The target is MazG nucleotide pyrophosphohydrolase from Eubacteriales.

Target sequence: MKKLNGKHVFQMAKIIKEANLKDELGDIIRKYQKSDKEGQEIDIEGAGVDAIMTVVACCGDDRVEQRIYDLLDDVFGKKFAEMELDEIAESFKELAQKNNLLSFFKSAGLLKQ

Starting minibinder: QSPREVIAAQRSVLRRLRAGAPESVEALLEQNGRYSRQFSRLQASESERREAITVSAEVLREGFDRALARRAQ

The two are predicted to dock like this:
């Protein structure tokens, strides 16, 4: 599994624009931040997984589907469509653990301060 | 058929998953692909488009959580 880099930020920005996901992903981040109260555990990994699932939810759109697979194939270093089910879940968890996904989506042009 | 009917069908899937119905991640990914493709062919309001994406993401998240819980055992 590769660490996310500038190439991946650009690929994600195109997916977000073409699928019109800016508001949906922004809502996830705001919901996470609103839940972050004094004394509450912050689940930044969970927020990242929610954002990934929002993107994957668009896989039926032919234009965006291929871009999503291309990004995942590059990041995981193997064909996502051939990955076993348990492997998929662990890979998304590992991606969320190894990367600051909120910063990544922010860099892709999604969020306003 | 209509955007609301398609969304209602997907909410039914989510409801069954949250009630404990067995489902594999593979089946959920395939079902999501069919759902998303079906919905993309409809004329939907912005509100309906956003709801459709949100419901689908929750279905996938539920499948993800259940897959990880099984591996932890």
């Amino acid at each position: 599994m590769k660490k996310l880099n500038g190439k991946h930020v650009f690929q994600m920005a195109k997916i977000i624009k073409e699928a019109n996901l800016k508001d949906e992903l922004g809502d996830i981040i705001r919901k996470y931040q609103k839940s972050d109260k004094e004394g509450q555990e912050i689940d930044i990994e969970g927020a990242g997984v929610d954002a990934i699932m929002t993107v994957v939810a668009c896989c039926g759109d032919d234009r965006v589907e291929q871009r999503i697979y291309d990004l995942l194939d590059d990041v995981f270093g193997k064909k996502f469509a051939e990955m076993e089910l348990d492997e998929i879940a662990e890979s998304f968890k590992e991606l969320a653990q190894k990367n600051n996904l909120l910063s990544f989506f922010k860099s892709a042009g999604l969020l306003k301060q | 058929q209509s955007p609301r009917e398609v969304i209602a069908a997907q909410r039914s899937v989510l409801r069954r998953l949250r009630a404990g119905a067995p489902e594999s991640v593979e089946a959920l990914l395939e079902q999501n692909g069919r759902y998303s493709r079906q919905f993309s062919r409809l004329q939907a309001s912005e509100s309906e488009r956003r709801e459709a994406i949100t419901v689908s993401a929750e279905v996938l998240r539920e499948g993800f959580d259940r897959a990880l819980a099984r591996r932890a055992q």

Every structure here, and every gain, loss or tie in binding, is computed rather than measured.

The first candidate mutates binder leucine 60 to lysine and arginine 71 to isoleucine, both in helix 3. Leu60 rests against the target's Met53, Val56 and Ala57, while Arg71 pairs with its Asp86 and Glu90. Relative to the start, predicted binding deteriorates sharply. No reliable pose emerges, plausibly because lysine brings charge into a hydrophobic patch.

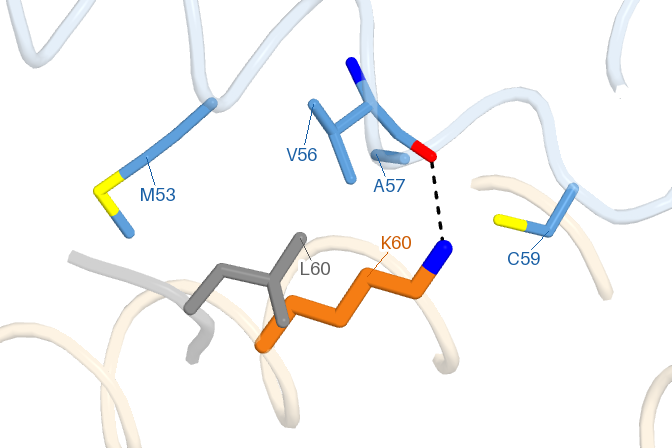
Leucine 60 to lysine, with the old side chain gray, the new one orange, and target Met53, Val56 and Ala57 blue. These views use one predicted model apiece and draw its polar contacts as dashes; the text follows the consensus of the predictions, so the two can differ.

Next come arginine 37 to methionine, leucine 60 to valine and phenylalanine 64 to isoleucine. Arg37, in helix 2, forms salt bridges with target Asp62 and Glu65. Phe64, a turn beyond Leu60, nestles among target Val49, Met53, Ala89, Phe92 and Lys93. In short, binding is expected to be worse. The bridges vanish, Val60 keeps only Met53 and Ile64 only Ala89, suggesting an underfilled interface.

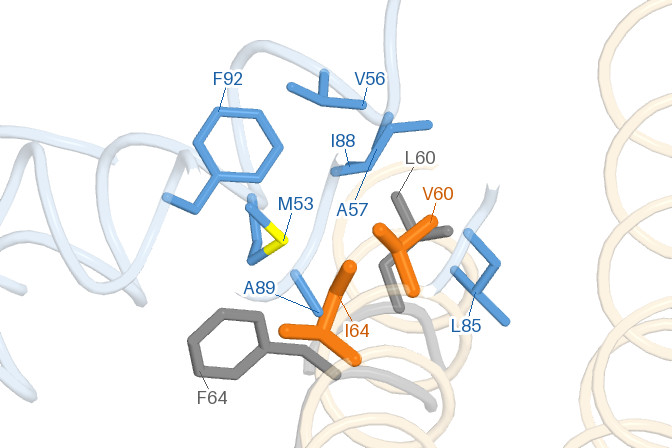
Phenylalanine 64 to isoleucine and leucine 60 to valine, near target Met53, Ala89 and Phe92.

Another candidate combines arginine 49 to isoleucine, arginine 61 to leucine and phenylalanine 64 to leucine. Arg49 engages target Asn20 and Glu24; Arg61, beside the Phe64 pocket, holds target Asp50 and the Gly46 backbone. Computed affinity declines steeply. There is no convincing pose, perhaps because polar anchors and aromatic packing disappear together.

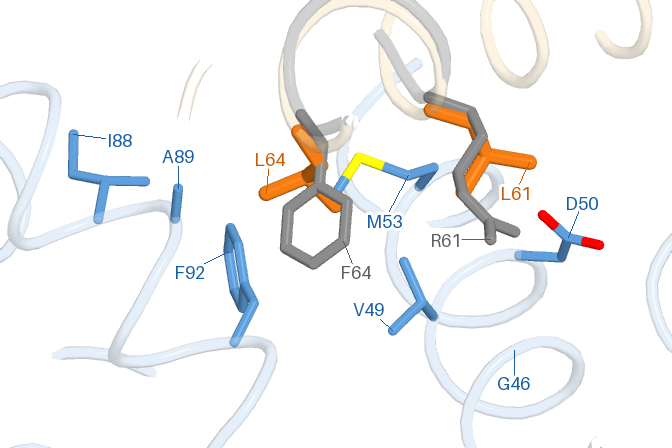
Phenylalanine 64 to leucine and arginine 61 to leucine, overlaid on the earlier pose by target Gly46, Asp50 and Phe92.

Glutamate 26 to proline, isoleucine 53 to glutamine and alanine 67 to tyrosine change residues that respectively meet target Leu85, meet Leu21 and graze Ala89. Together they are predicted to reduce affinity greatly. Gln53 adds a hydrogen bond to the target's Thr54 backbone and Tyr67 reaches its Leu85 and Asp86, but binder Ser36 loses its contacts. Burying an amide or straining helix 2 with proline may outweigh the gains.

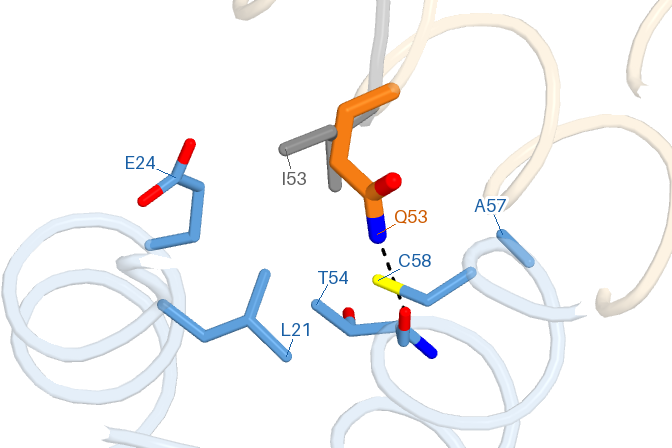
Isoleucine 53 to glutamine, beside target Leu21 and Thr54.

In helix 2, glutamate 26 to isoleucine accompanies serine 36 to tyrosine. Glu26 lies against target Leu85, and Ser36 hydrogen-bonds to the target backbone at Ala57 and Gly60. Modelled binding improves, making this the working design. Ile26 retains Leu85, Tyr36 covers target Ala57 and Cys58, and binder Arg70 gains a bridge to target Asp86. Broader packing may help, though neither mutation is isolated.

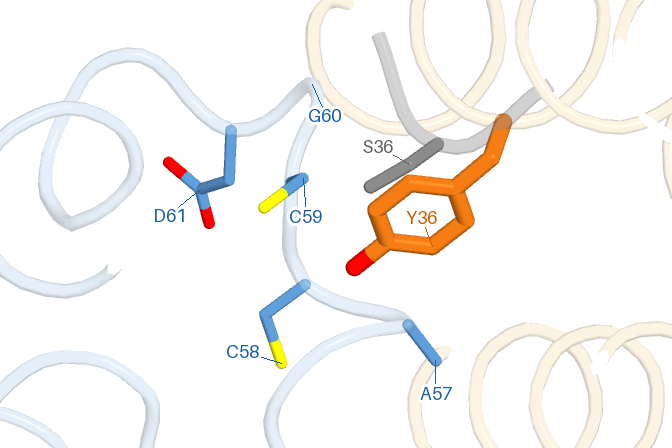
Serine 36 to tyrosine, beside target Ala57, Cys58 and Gly60.

On that background come glutamine 43 to histidine, glutamate 46 to arginine and arginine 70 to glutamate. Loop residue Gln43 has no lasting contact, Glu46 sits near the target's acidic Asp23 and Glu24, and Arg70 holds its Asp86. The predicted upshot is weaker binding. None of the new residues engages steadily, and binder Arg49 releases target Asn20 and Glu24, probably costing more than relieving the repulsion saves.

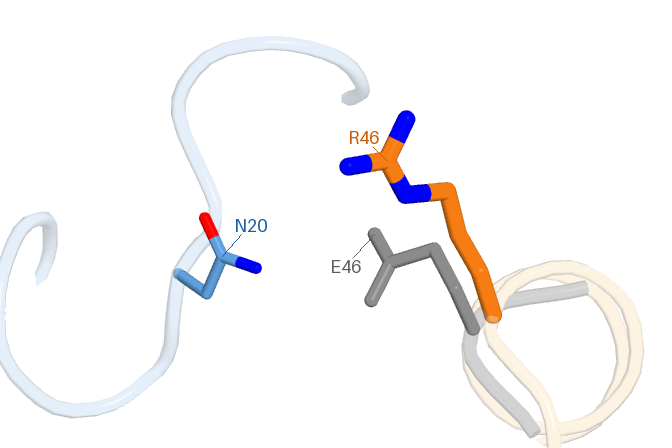
Glutamate 46 to arginine, with target Asn20.

Arginine 37 to isoleucine with glutamate 46 to phenylalanine replaces the partner of target Asp62 and Glu65, along with the acid facing target Asp23 and Glu24. For this candidate, predicted affinity falls sharply. No dependable pose remains; exchanging charged residues for greasy ones may suit this polar surface poorly.

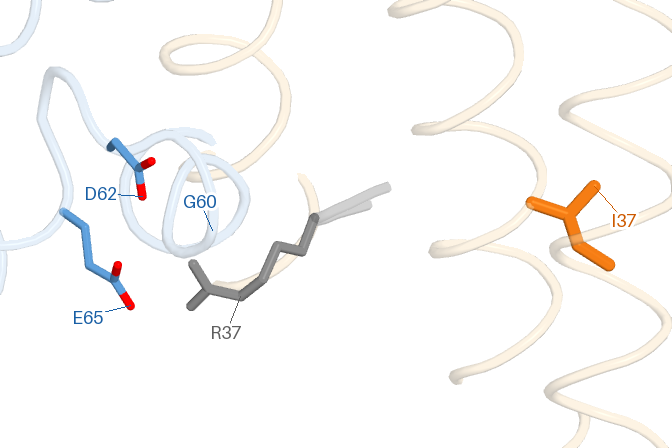
Arginine 37 to isoleucine, overlaid on the earlier pose by target Asp62 and Glu65.

Arginine 37 to leucine is then paired with arginine 71 to histidine. The former arginine bridges to target Asp62 and Glu65, the latter to Glu90. Against the working design, affinity is expected to drop substantially. Leu37 still touches target Gly60 and His71 still touches Glu90, but the salt bridges are gone, a plausible cause.

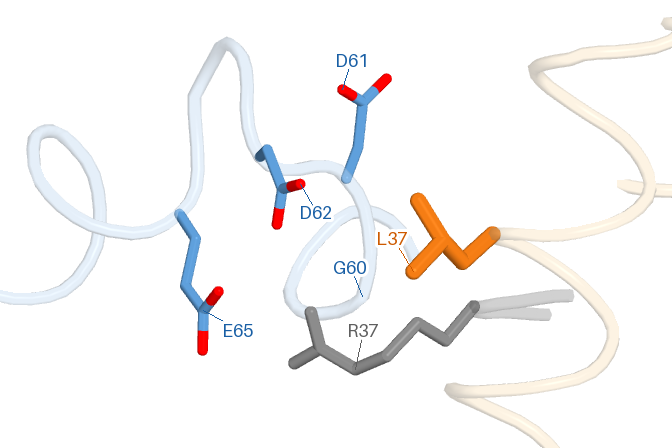
Arginine 37 to leucine, near target Gly60, Asp62 and Glu65.

The next candidate returns tyrosine 36 to serine and changes serine 40 to histidine. Tyr36 covers target Ala57 and Cys58; Ser40 bonds to the target's Gly60 backbone and touches Asp61. Predicted binding improves, and both mutations join Ile26 in the working design. Ser36 recovers its Ala57 backbone bond, His40 lies across Gly60 and Asp61, and binder Glu46 hydrogen-bonds to target Asn20. This target loop may accommodate a ring better from position 40.

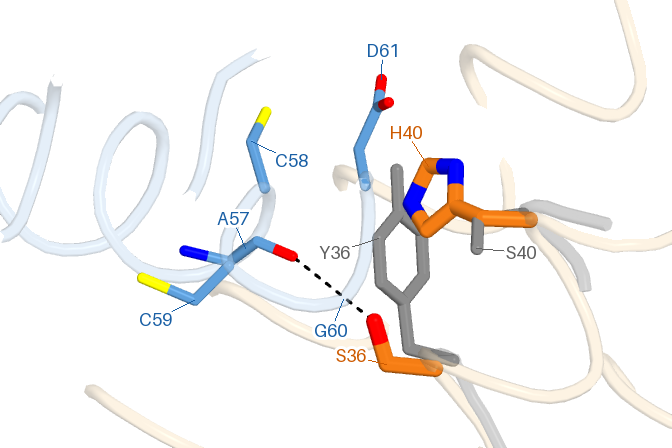
Tyrosine 36 to serine and serine 40 to histidine, along target Ala57 through Asp61.

Arginine 37 to phenylalanine comes with alanine 57 to asparagine. Arg37 now pairs with target Glu65, and the binder's Ala57 fits against target Met53 and Thr54. Put briefly, binding is expected to be much worse. The complex cannot be placed confidently, perhaps because a charge pair is lost while asparagine crowds a close fit.

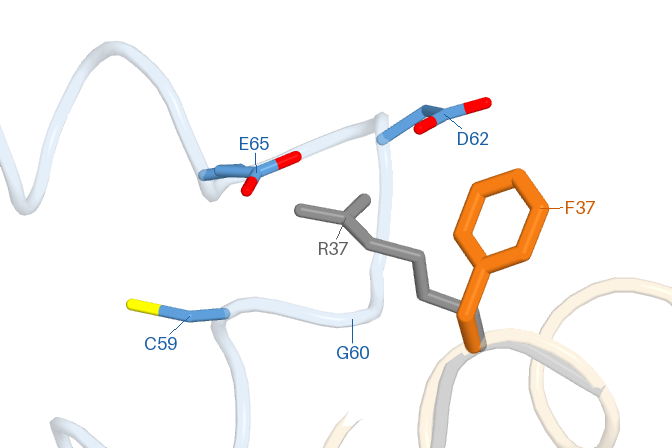
Arginine 37 to phenylalanine, overlaid on the earlier pose by target Gly60, Asp62 and Glu65.

Arginine 37 to asparagine and phenylalanine 64 to tryptophan alter that same bridge and the ring seated among target Val49, Ala89, Phe92 and Lys93. Modelled affinity declines heavily. Trp64 keeps those neighbours and bonds to the Ala89 backbone, but the bridge is lost and binder Arg61 leaves target Val49 and Met53. The larger ring may displace it.

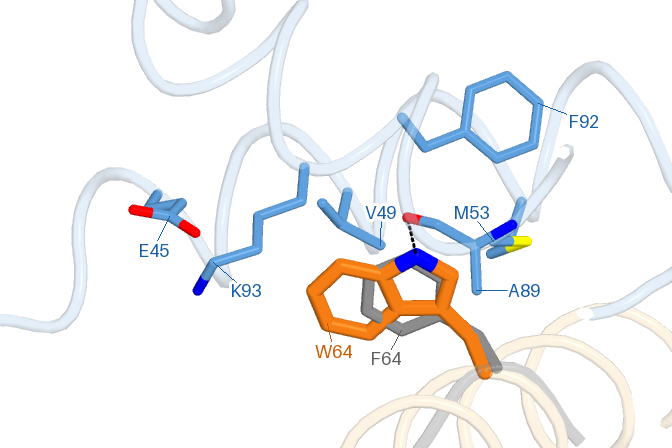
Phenylalanine 64 to tryptophan, among target Val49, Met53, Ala89 and Phe92.

Next are glycine 33 to leucine, glutamate 46 to arginine and arginine 71 to alanine. Gly33 has no stable partner, Glu46 bonds to target Asn20, and Arg71 meets target Asp86 and Glu90. The set is predicted to roughly preserve affinity and is not kept. Arg46 pairs with target Asp23, while Leu33 and Ala71 merely skim the surface. Either the effects cancel or Arg71 contributes little.

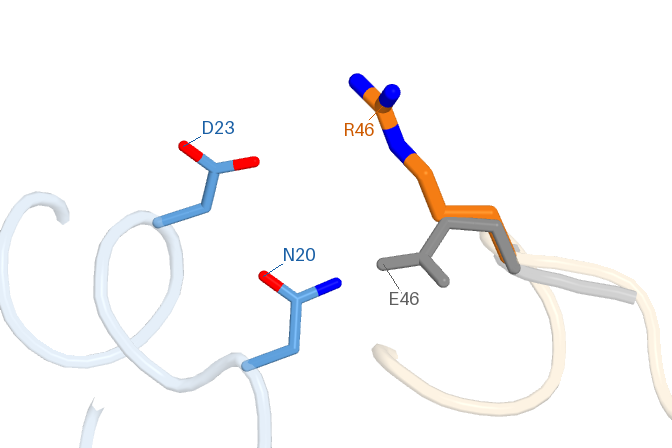
Glutamate 46 to arginine, near target Asn20 and Asp23.

Arginine 49 to tyrosine and arginine 50 to tyrosine replace residues that between them bridge to target Asp23, Glu24 and Asp27. Relative to the working design, computed binding deteriorates badly. Tyr49 bonds to the target's Ala19 backbone and Tyr50 to Asp27, but neutral hydrogen bonds seem a poor substitute for charge at this acidic patch.

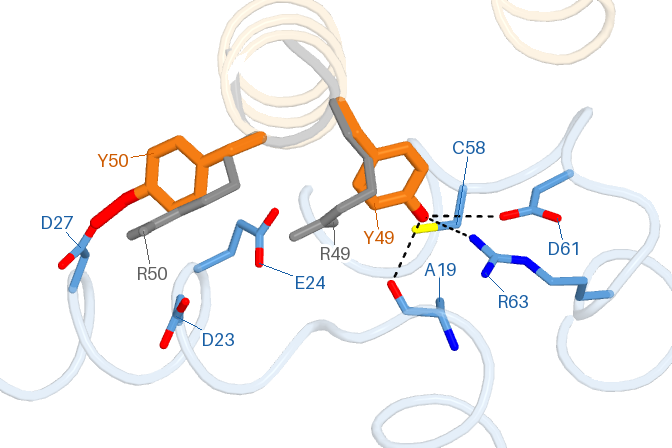
Arginine 49 to tyrosine and arginine 50 to tyrosine, facing target Ala19, Asp23, Glu24 and Asp27.

Isoleucine 53 to leucine accompanies alanine 67 to glycine. Ile53 contacts target Leu21 and Cys58, and Ala67 contacts target Leu85. The expected result is worse binding. Leu53 shifts to target Glu24, Thr54 and Ala57, and Gly67 hardly reaches the surface. Side-chain branching may matter, and glycine may also loosen helix 3.

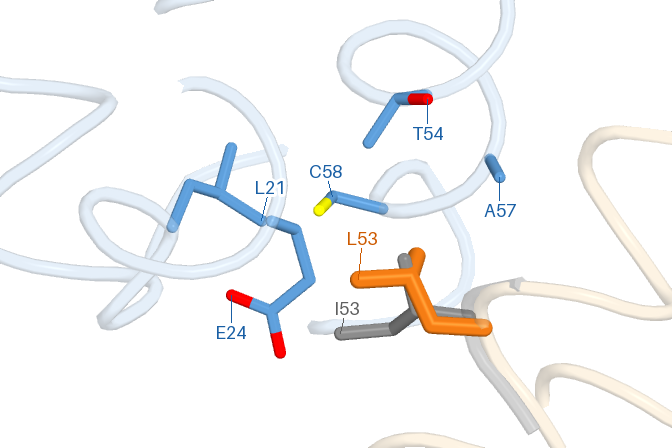
Isoleucine 53 to leucine, among target Leu21, Glu24, Thr54 and Cys58.

Alanine 57 to serine and arginine 71 to alanine change the binder's contact with target Met53 and Thr54 and its bridge to Glu90. Predicted affinity holds about steady, so the working design stands. Ser57 retains Met53 and Ala71 only brushes Glu90. Serine seems small enough to fit, and the bridge looks dispensable.

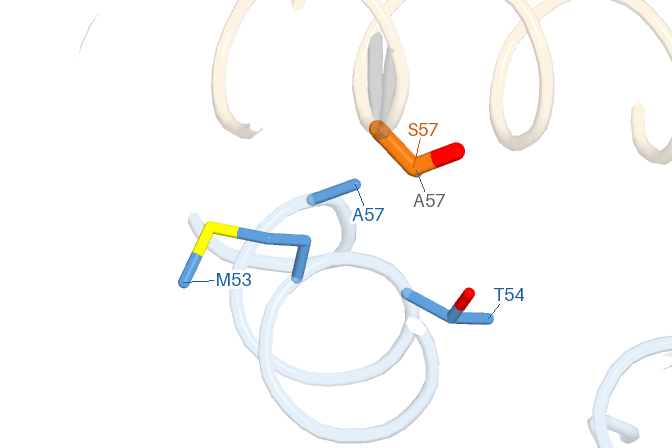
Binder alanine 57 to serine, against target Met53 and Thr54.

Another candidate carries arginine 37 to lysine, isoleucine 53 to methionine and leucine 68 to tryptophan. On the target, Arg37 meets Glu65, Ile53 meets Leu21 and Cys58, and Leu68 meets Ala89, Glu90 and Lys93. The trio is predicted to reduce affinity severely. The binder's new Met53 keeps Leu21 and Cys58, but Trp68 loses Ala89 and Lys37 makes no bridge, hinting that charge alone cannot replace arginine's reach.

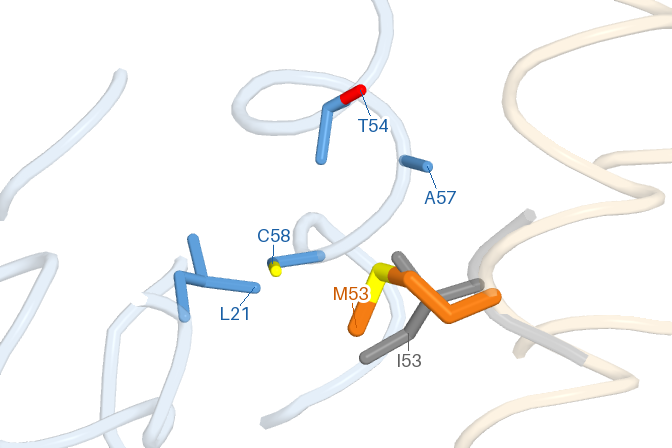
Isoleucine 53 to methionine, beside target Leu21, Ala57 and Cys58.

Then come isoleucine 26 to glutamate, alanine 27 to serine and arginine 71 to alanine. Ile26 touches target Leu85, Ala27 has no persistent contact, and Arg71 bridges to target Glu90. Modelled binding improves, and all three enter the working design. Glu26 still meets Leu85, Ser27 stays unengaged and Ala71 grazes Glu90, so the contacts do not explain the gain.

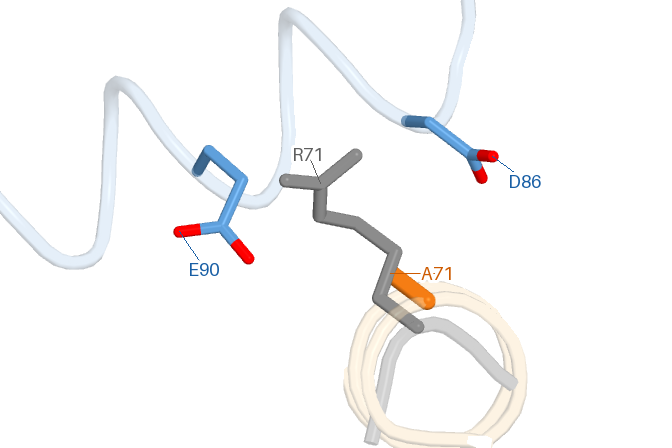
Arginine 71 to alanine, near target Asp86 and Glu90.

Arginine 50 to asparagine, isoleucine 53 to methionine and arginine 61 to aspartate follow. On the target, Arg50 pairs with Asp23 and Glu24, Ile53 meets Leu21 and Cys58, and Arg61 pairs with Asp50. In brief, binding is predicted to be far weaker. No credible pose is found, probably because salt bridges disappear and the binder's new Asp61 would confront the target's Asp50.

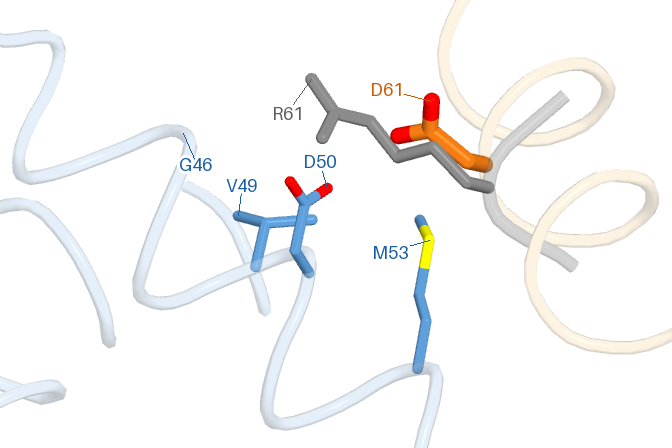
Arginine 61 to aspartate, near target Gly46, Val49, Asp50 and Met53.

The best design overall is the last working design, predicted to bind far better than the start. With positions 26 and 36 restored, it differs only by serine 40 to histidine, alanine 27 to serine and arginine 71 to alanine.

Final sequence: QSPREVIAAQRSVLRRLRAGAPESVESLLEQNGRYSRQFHRLQASESERREAITVSAEVLREGFDRALARAAQ

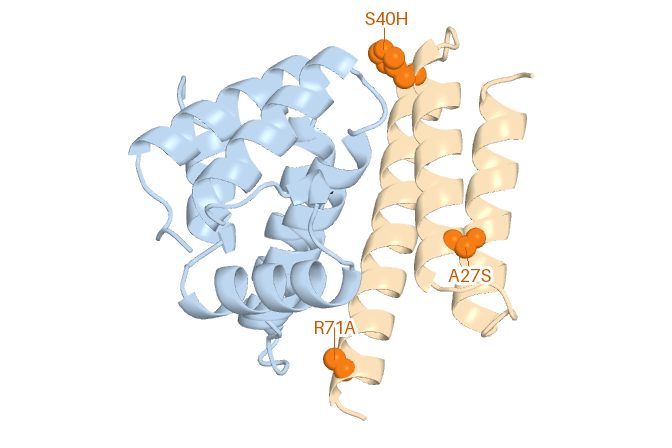
The final complex, with the target pale blue, the binder pale orange and side chains changed from the start as orange spheres.

The predictions favor a closely fitted hydrophobic face on binder helix 3, although grouped mutations leave each position's role an inference. That means isoleucine at 53 against target Leu21 and Cys58, a small residue at 57, leucine at 60 over target Met53 and Val56, phenylalanine at 64 between target Val49 and Phe92, and leucine at 68 by target Ala89.

Around that face they favor arginines: at 49 and 50 for the target stretch from Ala19 to Glu24, at 61 for its Asp50, and at 70 for its Asp86. Alanine suffices at 71. On helix 2, histidine at 40 suits the target's Gly60 and Asp61, while positions 25, 26 and 29 cover its Leu85. Binder Arg37 also seems worth keeping, since every candidate replacing it fares worse, though it is not among the final contacts. The predictions discourage burying charge in the hydrophobic face, resizing its large side chains, and putting neutral or acidic residues in place of the anchoring arginines.